The target was malate dehydrogenase from a flowering plant (Mesangiospermae), an enzyme that interconverts malate and oxaloacetate; the sequence used may represent a single domain. The site spanned helices, strands and loops, with both hydrophobic and polar side chains.

Target sequence: MAAKEPMRVLVTGAAGQIGYALVPMIARGVMLGADQPVILHMLDIEFAAEALKGVKMELIDAAFPLLKGVVATTDVVEACTGVNVAVMVGGFPRKEGMERKDVMTKNVSIYKAQASALEAHAAPNCKRFWLLPTQQTPMLSS

The binder was a nanobody (VHH) with this starting sequence: DVQLVESGGGLVQPGGSLRLSCAASESTSEERADAWYRQGPGEQRELVAVIFDGAGPIYADSVKGRFTISRDNAKNMVYLLMSNLRPEDTAVYYCNRAIFAPWGQGTQVTVSS

Folding the sequences together gives this model.
Amino acid sequence: MAAKEPMRVLVTGAAGQIGYALVPMIARGVMLGADQPVILHMLDIEFAAEALKGVKMELIDAAFPLLKGVVATTDVVEACTGVNVAVMVGGFPRKEGMERKDVMTKNVSIYKAQASALEAHAAPNCKRFWLLPTQQTPMLSS
Amino acid sequence: DVQLVESGGGLVQPGGSLRLSCAASESTSEERADAWYRQGPGEQRELVAVIFDGAGPIYADSVKGRFTISRDNAKNMVYLLMSNLRPEDTAVYYCNRAIFAPWGQGTQVTVSS
């Protein structure tokens, strides 16, 4: 079979505990199949930019045969551009003094912004999946 | 509002099996991944398995080949079939089916001789 064109897979919150667990598995072909090359798009907030660069370096060092590229960015437009599959992990962390309803409102706002960027910049027919963010400071609680 | 209730945990010997269940109050399967997490003593909550609509499930390396995630959309249920259990699988297990639902209380799995 001729080599497939890579599919672009976005993982938001990619420097967080959940995203970090998912990205190497997607790079191995567990999600889309052992014959489907991928380009990973990793998005996180600017506070996590250094951690996100670390994740990118680990993925490159692992040399997954199916992984044809890595975009690590804090810019939502860059992250969403050309994406075929999006896994939305991440959200607004619960800050001290916030009630549950306030965390929910902030998370909805973040997800709406990401959904808008995907609608405007992703590839046609992009599949979107949503995962519950952690209730801790995402990605950098260590 | 989606509410999640985990069940099916218990005390089991090494090598044993358990099936965890997660009941949801509403169907939310479109554009959603269903997942199981666990938190061991003194550890952070970690992803165990996730199932996607139209894509293959993903498992943590520590459980690959032993655990199977599945769902029954007609019953609004998500399951985790755990086989060949080990003491290190001891944890409180949580499901997740909605981005806006709070974590449930979880279900305790204890693997001990």

All structures and outcomes were computed, so statements about binding describe predicted interface quality and were never tested by experiment. Residues are numbered sequentially along each chain, without an antibody numbering scheme. Each trial modified the template, meaning the best design so far, and was judged against it. The starting nanobody could not be placed on the target with confidence.

## Trial 1: F100D

The CDR3 substitution F100D was predicted to be neutral. Neither the aromatic ring nor the carboxylate gave a reliable binding pose, so there were no contacts to compare, and the template stayed.

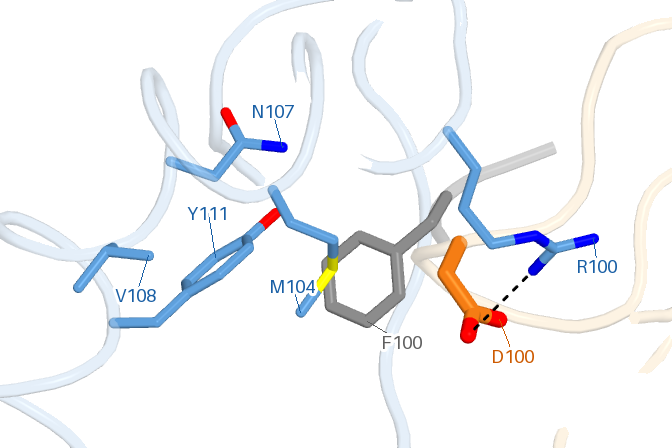
F100D near target Met104, Asn107 and Tyr111, with the old side chain in gray, the new one in orange and target residues in blue. Only one of the repeated predictions is pictured each time, with dashes for its possible hydrogen bonds; only those that persist from model to model count as bonds in the text.

## Trial 2: I99R and P102A

Together, I99R and P102A in CDR3 brought no predicted gain or loss. In the variant's model, binder Arg99 lay against target Trp130, and binder Ala102 grazed target Arg100. These contacts gave no advantage over the unplaced template, and the pair was dropped.

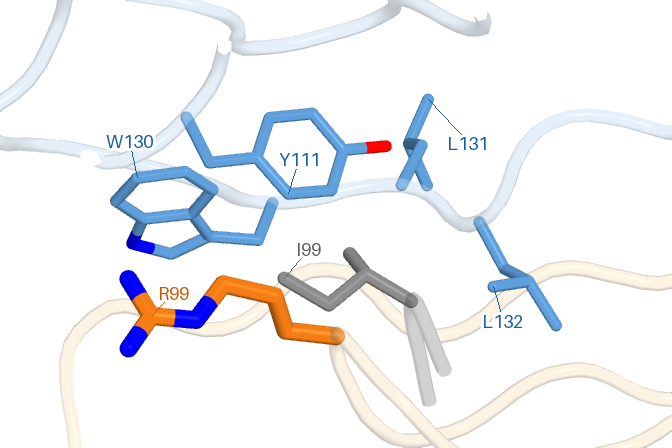
I99R beside target Tyr111, Trp130, Leu131 and Leu132.

## Trial 3: E31D and I58L

E31D in CDR1 with I58L in CDR2 was expected neither to help nor to hurt. One shortened an acidic side chain and the other moved a hydrophobic branch. The pose remained uncertain, and neither was kept.

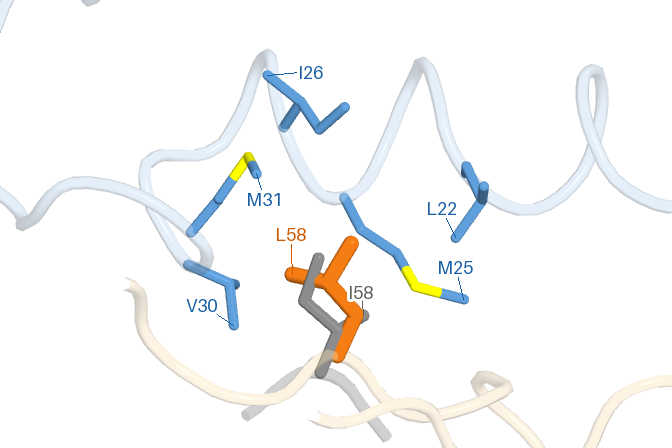
I58L near target Leu22, Met25 and Met31.

## Trial 4: I99V and A101P

The predicted effect of I99V and A101P was negligible. Trimming a side chain and restricting the CDR3 backbone with proline still gave no dependable placement, so the starting design remained the template.

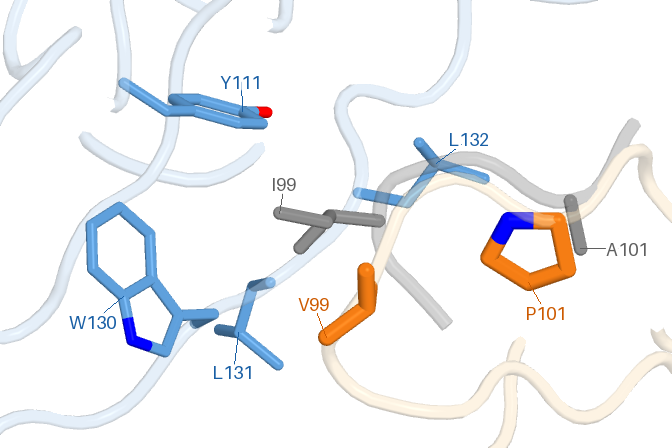
I99V and A101P with target Tyr111, Trp130, Leu131 and Leu132.

## Trial 5: G56N

G56N in CDR2 produced a large predicted gain. The previously unplaced nanobody now took a defined pose, in which its Asn56 hydrogen-bonded to the backbone of target Val30. It also rested against target Met31, and their main chains shared a hydrogen bond.

Glycine is flexible and has no side chain, whereas the amide of asparagine can pair with exposed peptide groups. The substitution plausibly fastened CDR2 to this target loop. Asn56 entered the template.

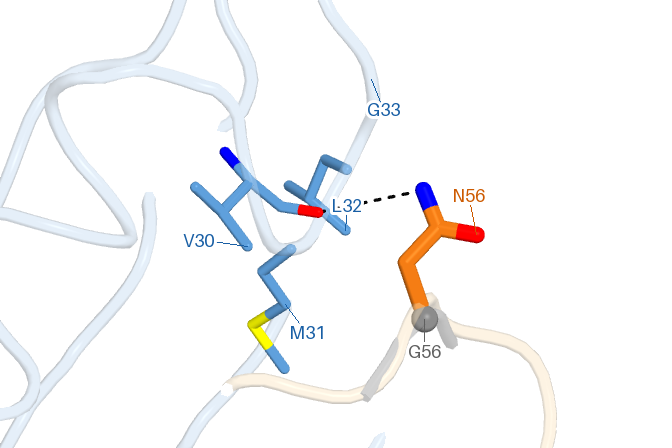
G56N beside target Val30, Met31, Leu32 and Gly33.

## Trial 6: G54L

G54L in CDR2 was predicted to be very harmful. Binder Gly54 had only brushed target Lys127, yet with leucine the pose became unreliable. So light a contact did not explain the loss; the loop may have needed glycine's small size or backbone freedom. Gly54 was retained.

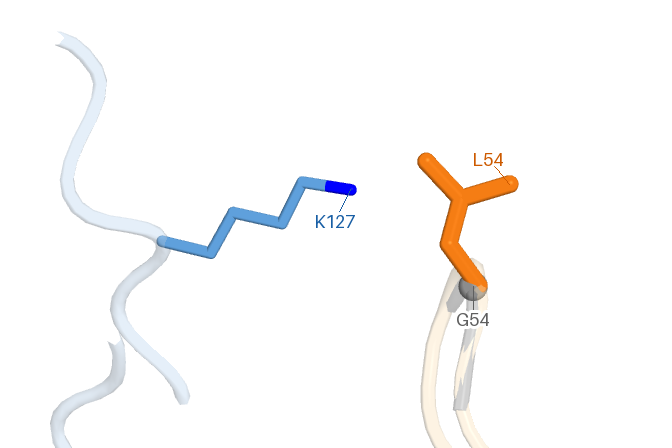
G54L near target Lys127.

## Trial 7: A33I

The predicted effect of A33I in CDR1 was strongly negative. Binder Ala33 had fitted against target Phe129 and Leu131, while the isoleucine variant could not be placed reliably. A branched side chain probably crowded a space suited to a methyl group, despite the hydrophobic surroundings. Ala33 stayed.

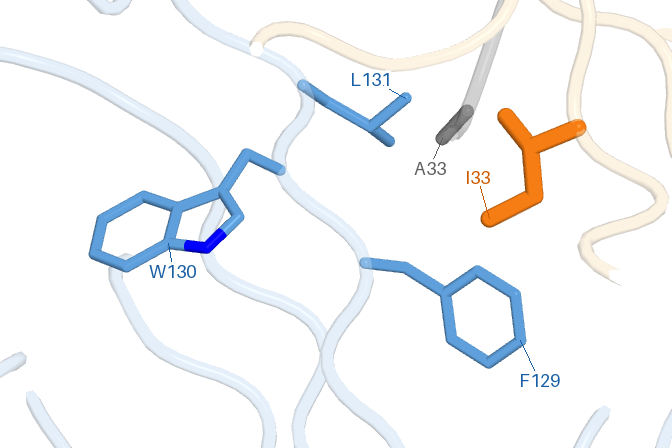
A33I beside target Phe129, Trp130 and Leu131.

## Trial 8: I58L and F100Y

Combining I58L with F100Y was predicted to be harmless. Binder residue 58 kept target Met25 and Met31 but exchanged Leu22 for Val30. Binder residue 100 kept target Val108, left Tyr111 and reached Met139 and Leu140, forming a main-chain hydrogen bond with Met139. Elsewhere, binder Trp103 met target Thr134. The new contacts apparently did no more than replace the old, and the template was unchanged.

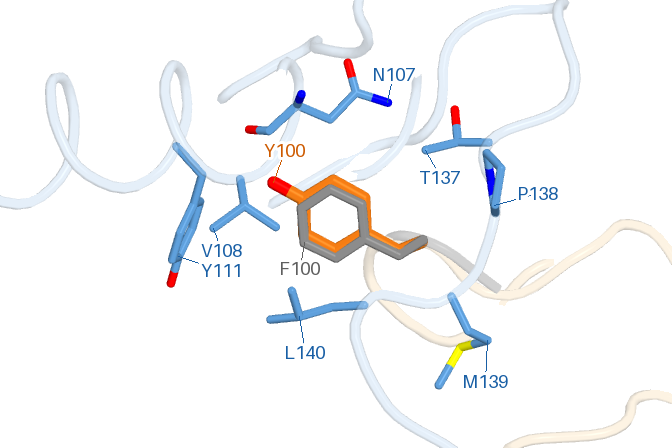
F100Y among target Val108, Tyr111, Met139 and Leu140.

## Trial 9: D53S and A55S

D53S and A55S in CDR2 were expected to hurt badly. Binder Asp53 had lightly touched target Phe129, and binder Ala55 had leaned on target Met31; with both serines, no trustworthy pose remained. A hydroxyl may have suited the methionine poorly, or aspartate may have supported the loop's shape, but the effects could not be separated. Both substitutions were discarded.

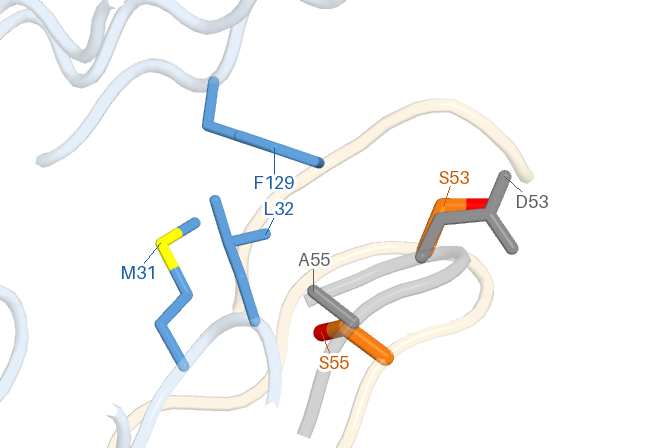
D53S and A55S, laid onto the earlier design's pose, near target Met31, Leu32 and Phe129.

## Trial 10: A55L and A98D

A55L in CDR2 with A98D in CDR3 was predicted to be helpful. Where alanine had reached only target Met31, binder Leu55 also contacted target Leu32, Val85 and Phe129. Binder residue 98 traded a faint contact with target Leu132 for a salt bridge to target Arg100, and binder Asn56 gained a hydrogen bond to the backbone of target Met31.

Either fuller hydrophobic packing or the charge pair could have contributed. Both substitutions were carried forward.

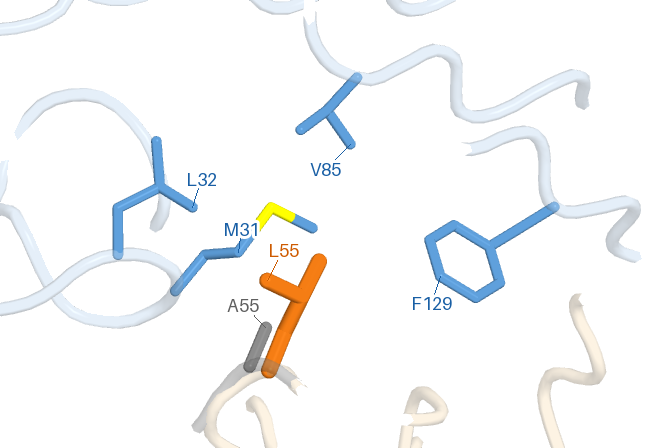
A55L among target Met31, Leu32, Val85 and Phe129.

## Trial 11: D98K

The charge reversal D98K made essentially no predicted difference. The salt bridge to target Arg100 disappeared, and binder Lys98 merely skimmed target Leu132. This suggested that the bridge mattered little, pointing indirectly to binder Leu55 as the source of the preceding gain. The template kept Asp98.

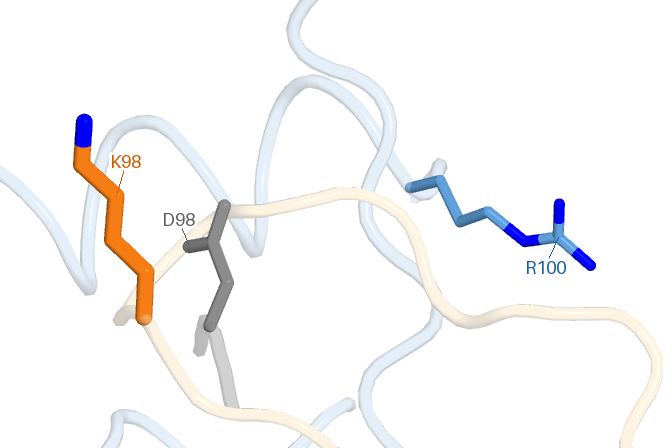
D98K near target Arg100.

## Trial 12: L55E

L55E caused a large predicted loss. Binder Leu55 had nestled among target Met31, Leu32, Val85 and Phe129, whereas glutamate left the nanobody without a credible pose. Burying a carboxylate among nonpolar groups costs favorable interactions with water, which likely explained the result. Leucine stayed.

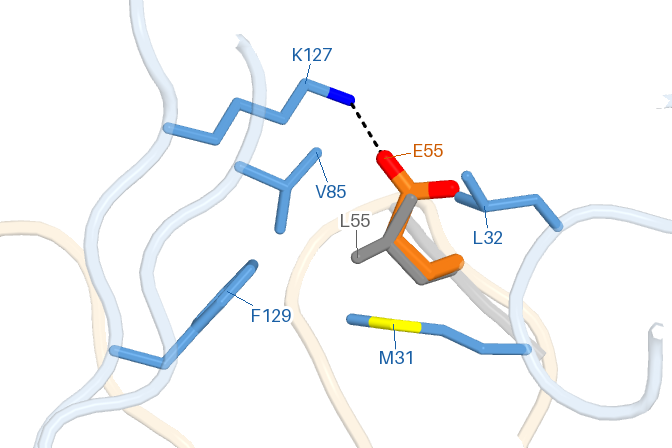
L55E with target Met31, Leu32, Val85, Lys127 and Phe129.

## Trial 13: L55K and P102S

For L55K with P102S, the predicted effect was negative. Binder Lys55 lost the hydrophobic patch, binder Ser102 lost proline's contact with target Arg94, and neither found a stable partner. The main-chain bond from binder Asn56 to target Met31 also vanished, as did the packing of binder Gln44 and Phe100 against target Gln136 and Met104, respectively.

Binder Asp53 gained a salt bridge to target Lys127 and contact with Phe129, evidently too little to compensate. Charge at position 55 again seemed unsuitable, although P102S may have shared the blame. Neither was adopted.

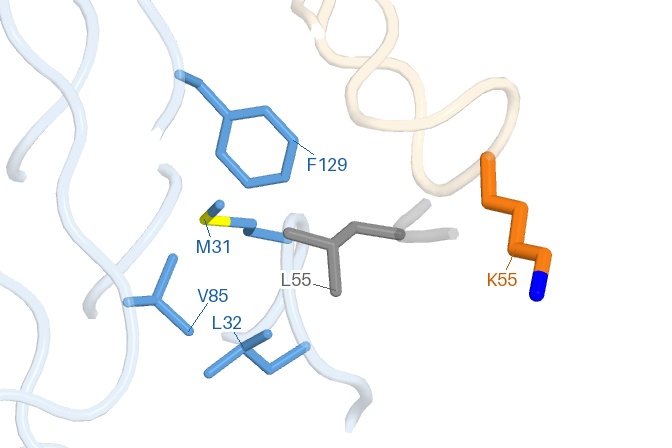
L55K near target Met31, Leu32, Val85 and Phe129.

## Trial 14: T28I and L55F

T28I in CDR1 and L55F in CDR2 were together expected to help. Binder Phe55 preserved leucine's contacts with target Met31, Leu32, Val85 and Phe129 and extended to Lys127. Binder residue 28 made no lasting contact before or after. Meanwhile, binder Ala33 lost target Phe129, and binder Asn56 gave up the hydrogen bond gained in trial 10.

The broad aromatic ring plausibly covered the patch better, though its effect was not isolated from that of T28I. Both joined the template.

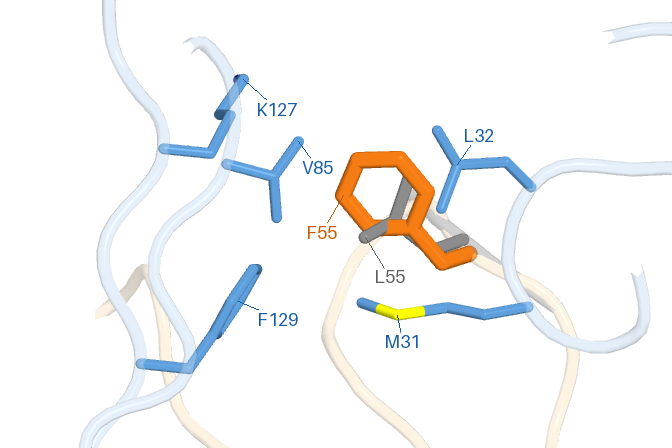
L55F among target Met31, Leu32, Val85, Lys127 and Phe129.

## Trial 15: P102Y

P102Y in CDR3 was predicted to be harmless but without benefit. Like proline, binder Tyr102 lay against target Arg94, and it added a hydrogen bond to that residue. However, binder Phe100 lost contact with target Tyr111, perhaps cancelling any advantage. Pro102 remained.

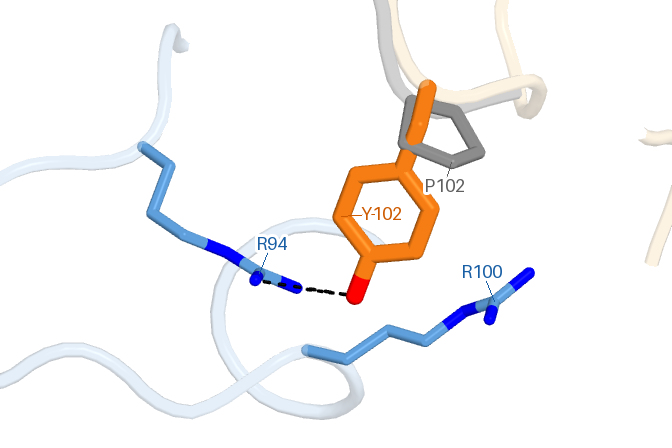
P102Y beside target Arg94 and Arg100.

## Trial 16: F100D and A101G

A predicted loss followed F100D and A101G in CDR3. Binder Phe100 had pressed against target Met104, Asn107 and Tyr111, while aspartate only grazed target Asn107, Tyr111, Leu132 and Leu140. Binder residue 101 had no persistent contact in either form. A salt bridge formed between binder Glu31 and target Arg128, and another broke between binder Asp1 and target Arg94.

Lost aromatic packing was a likely cause, though glycine may also have loosened the loop. F100D had probably been neutral in trial 1 because there was no settled interface to damage. The pair was rejected.

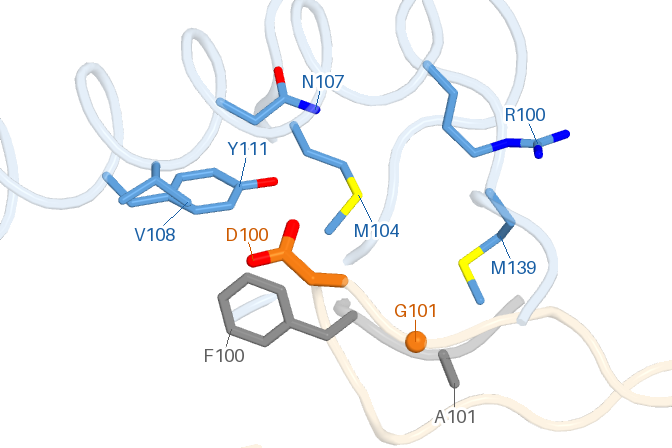
F100D and A101G near target Met104, Asn107 and Tyr111.

## The resulting design and the target's preferences

The best design carried T28I, A55F, G56N and A98D. Its predicted gain over the start was large, although confidence in the modelled interface was only moderate.

Final sequence: DVQLVESGGGLVQPGGSLRLSCAASESISEERADAWYRQGPGEQRELVAVIFDGFNPIYADSVKGRFTISRDNAKNMVYLLMSNLRPEDTAVYYCNRDIFAPWGQGTQVTVSS

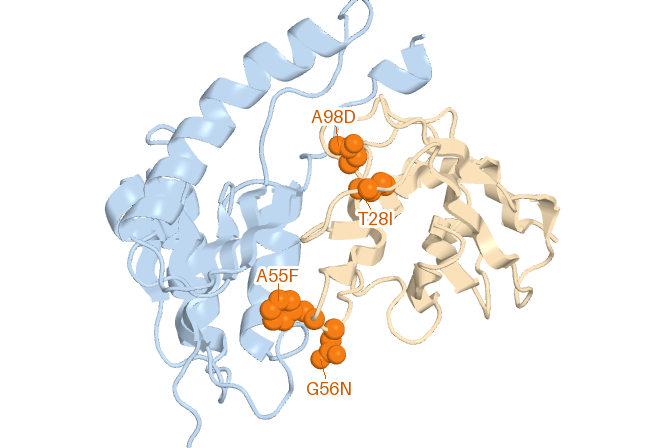
The final complex, with the target in pale blue, the binder in pale orange and side chains that differ from the start as orange spheres.

The predictions favored a mostly hydrophobic interface secured by CDR2. They preferred asparagine at binder position 56, hydrogen-bonded to the target backbone at Val30 and Met31, and a large nonpolar side chain at 55, with phenylalanine in the best design. Nearby, binder Phe52 covered target Met31, Val87 and Phe129, while binder Ile58 met target Leu22, Met25 and Met31.

In CDR3, the favored model placed Ile99 against target Tyr111 and Trp130 through Leu132, and an aromatic residue at binder position 100 against the helix bearing target Met104. Framework residues contributed too, though they were never varied: binder Tyr37 and Leu47 contacted target Ile18, and binder Asp1 paired with target Arg94 and Arg100.

The predictions tolerated either charge at binder position 98 and tyrosine at 102, where an added salt bridge or hydrogen bond brought no clear benefit. They argued against bulk at binder positions 33 and 54 and charge at 55. On the evidence of paired substitutions, they also disfavored serines at 53 and 55 together, and aspartate at 100 alongside glycine at 101.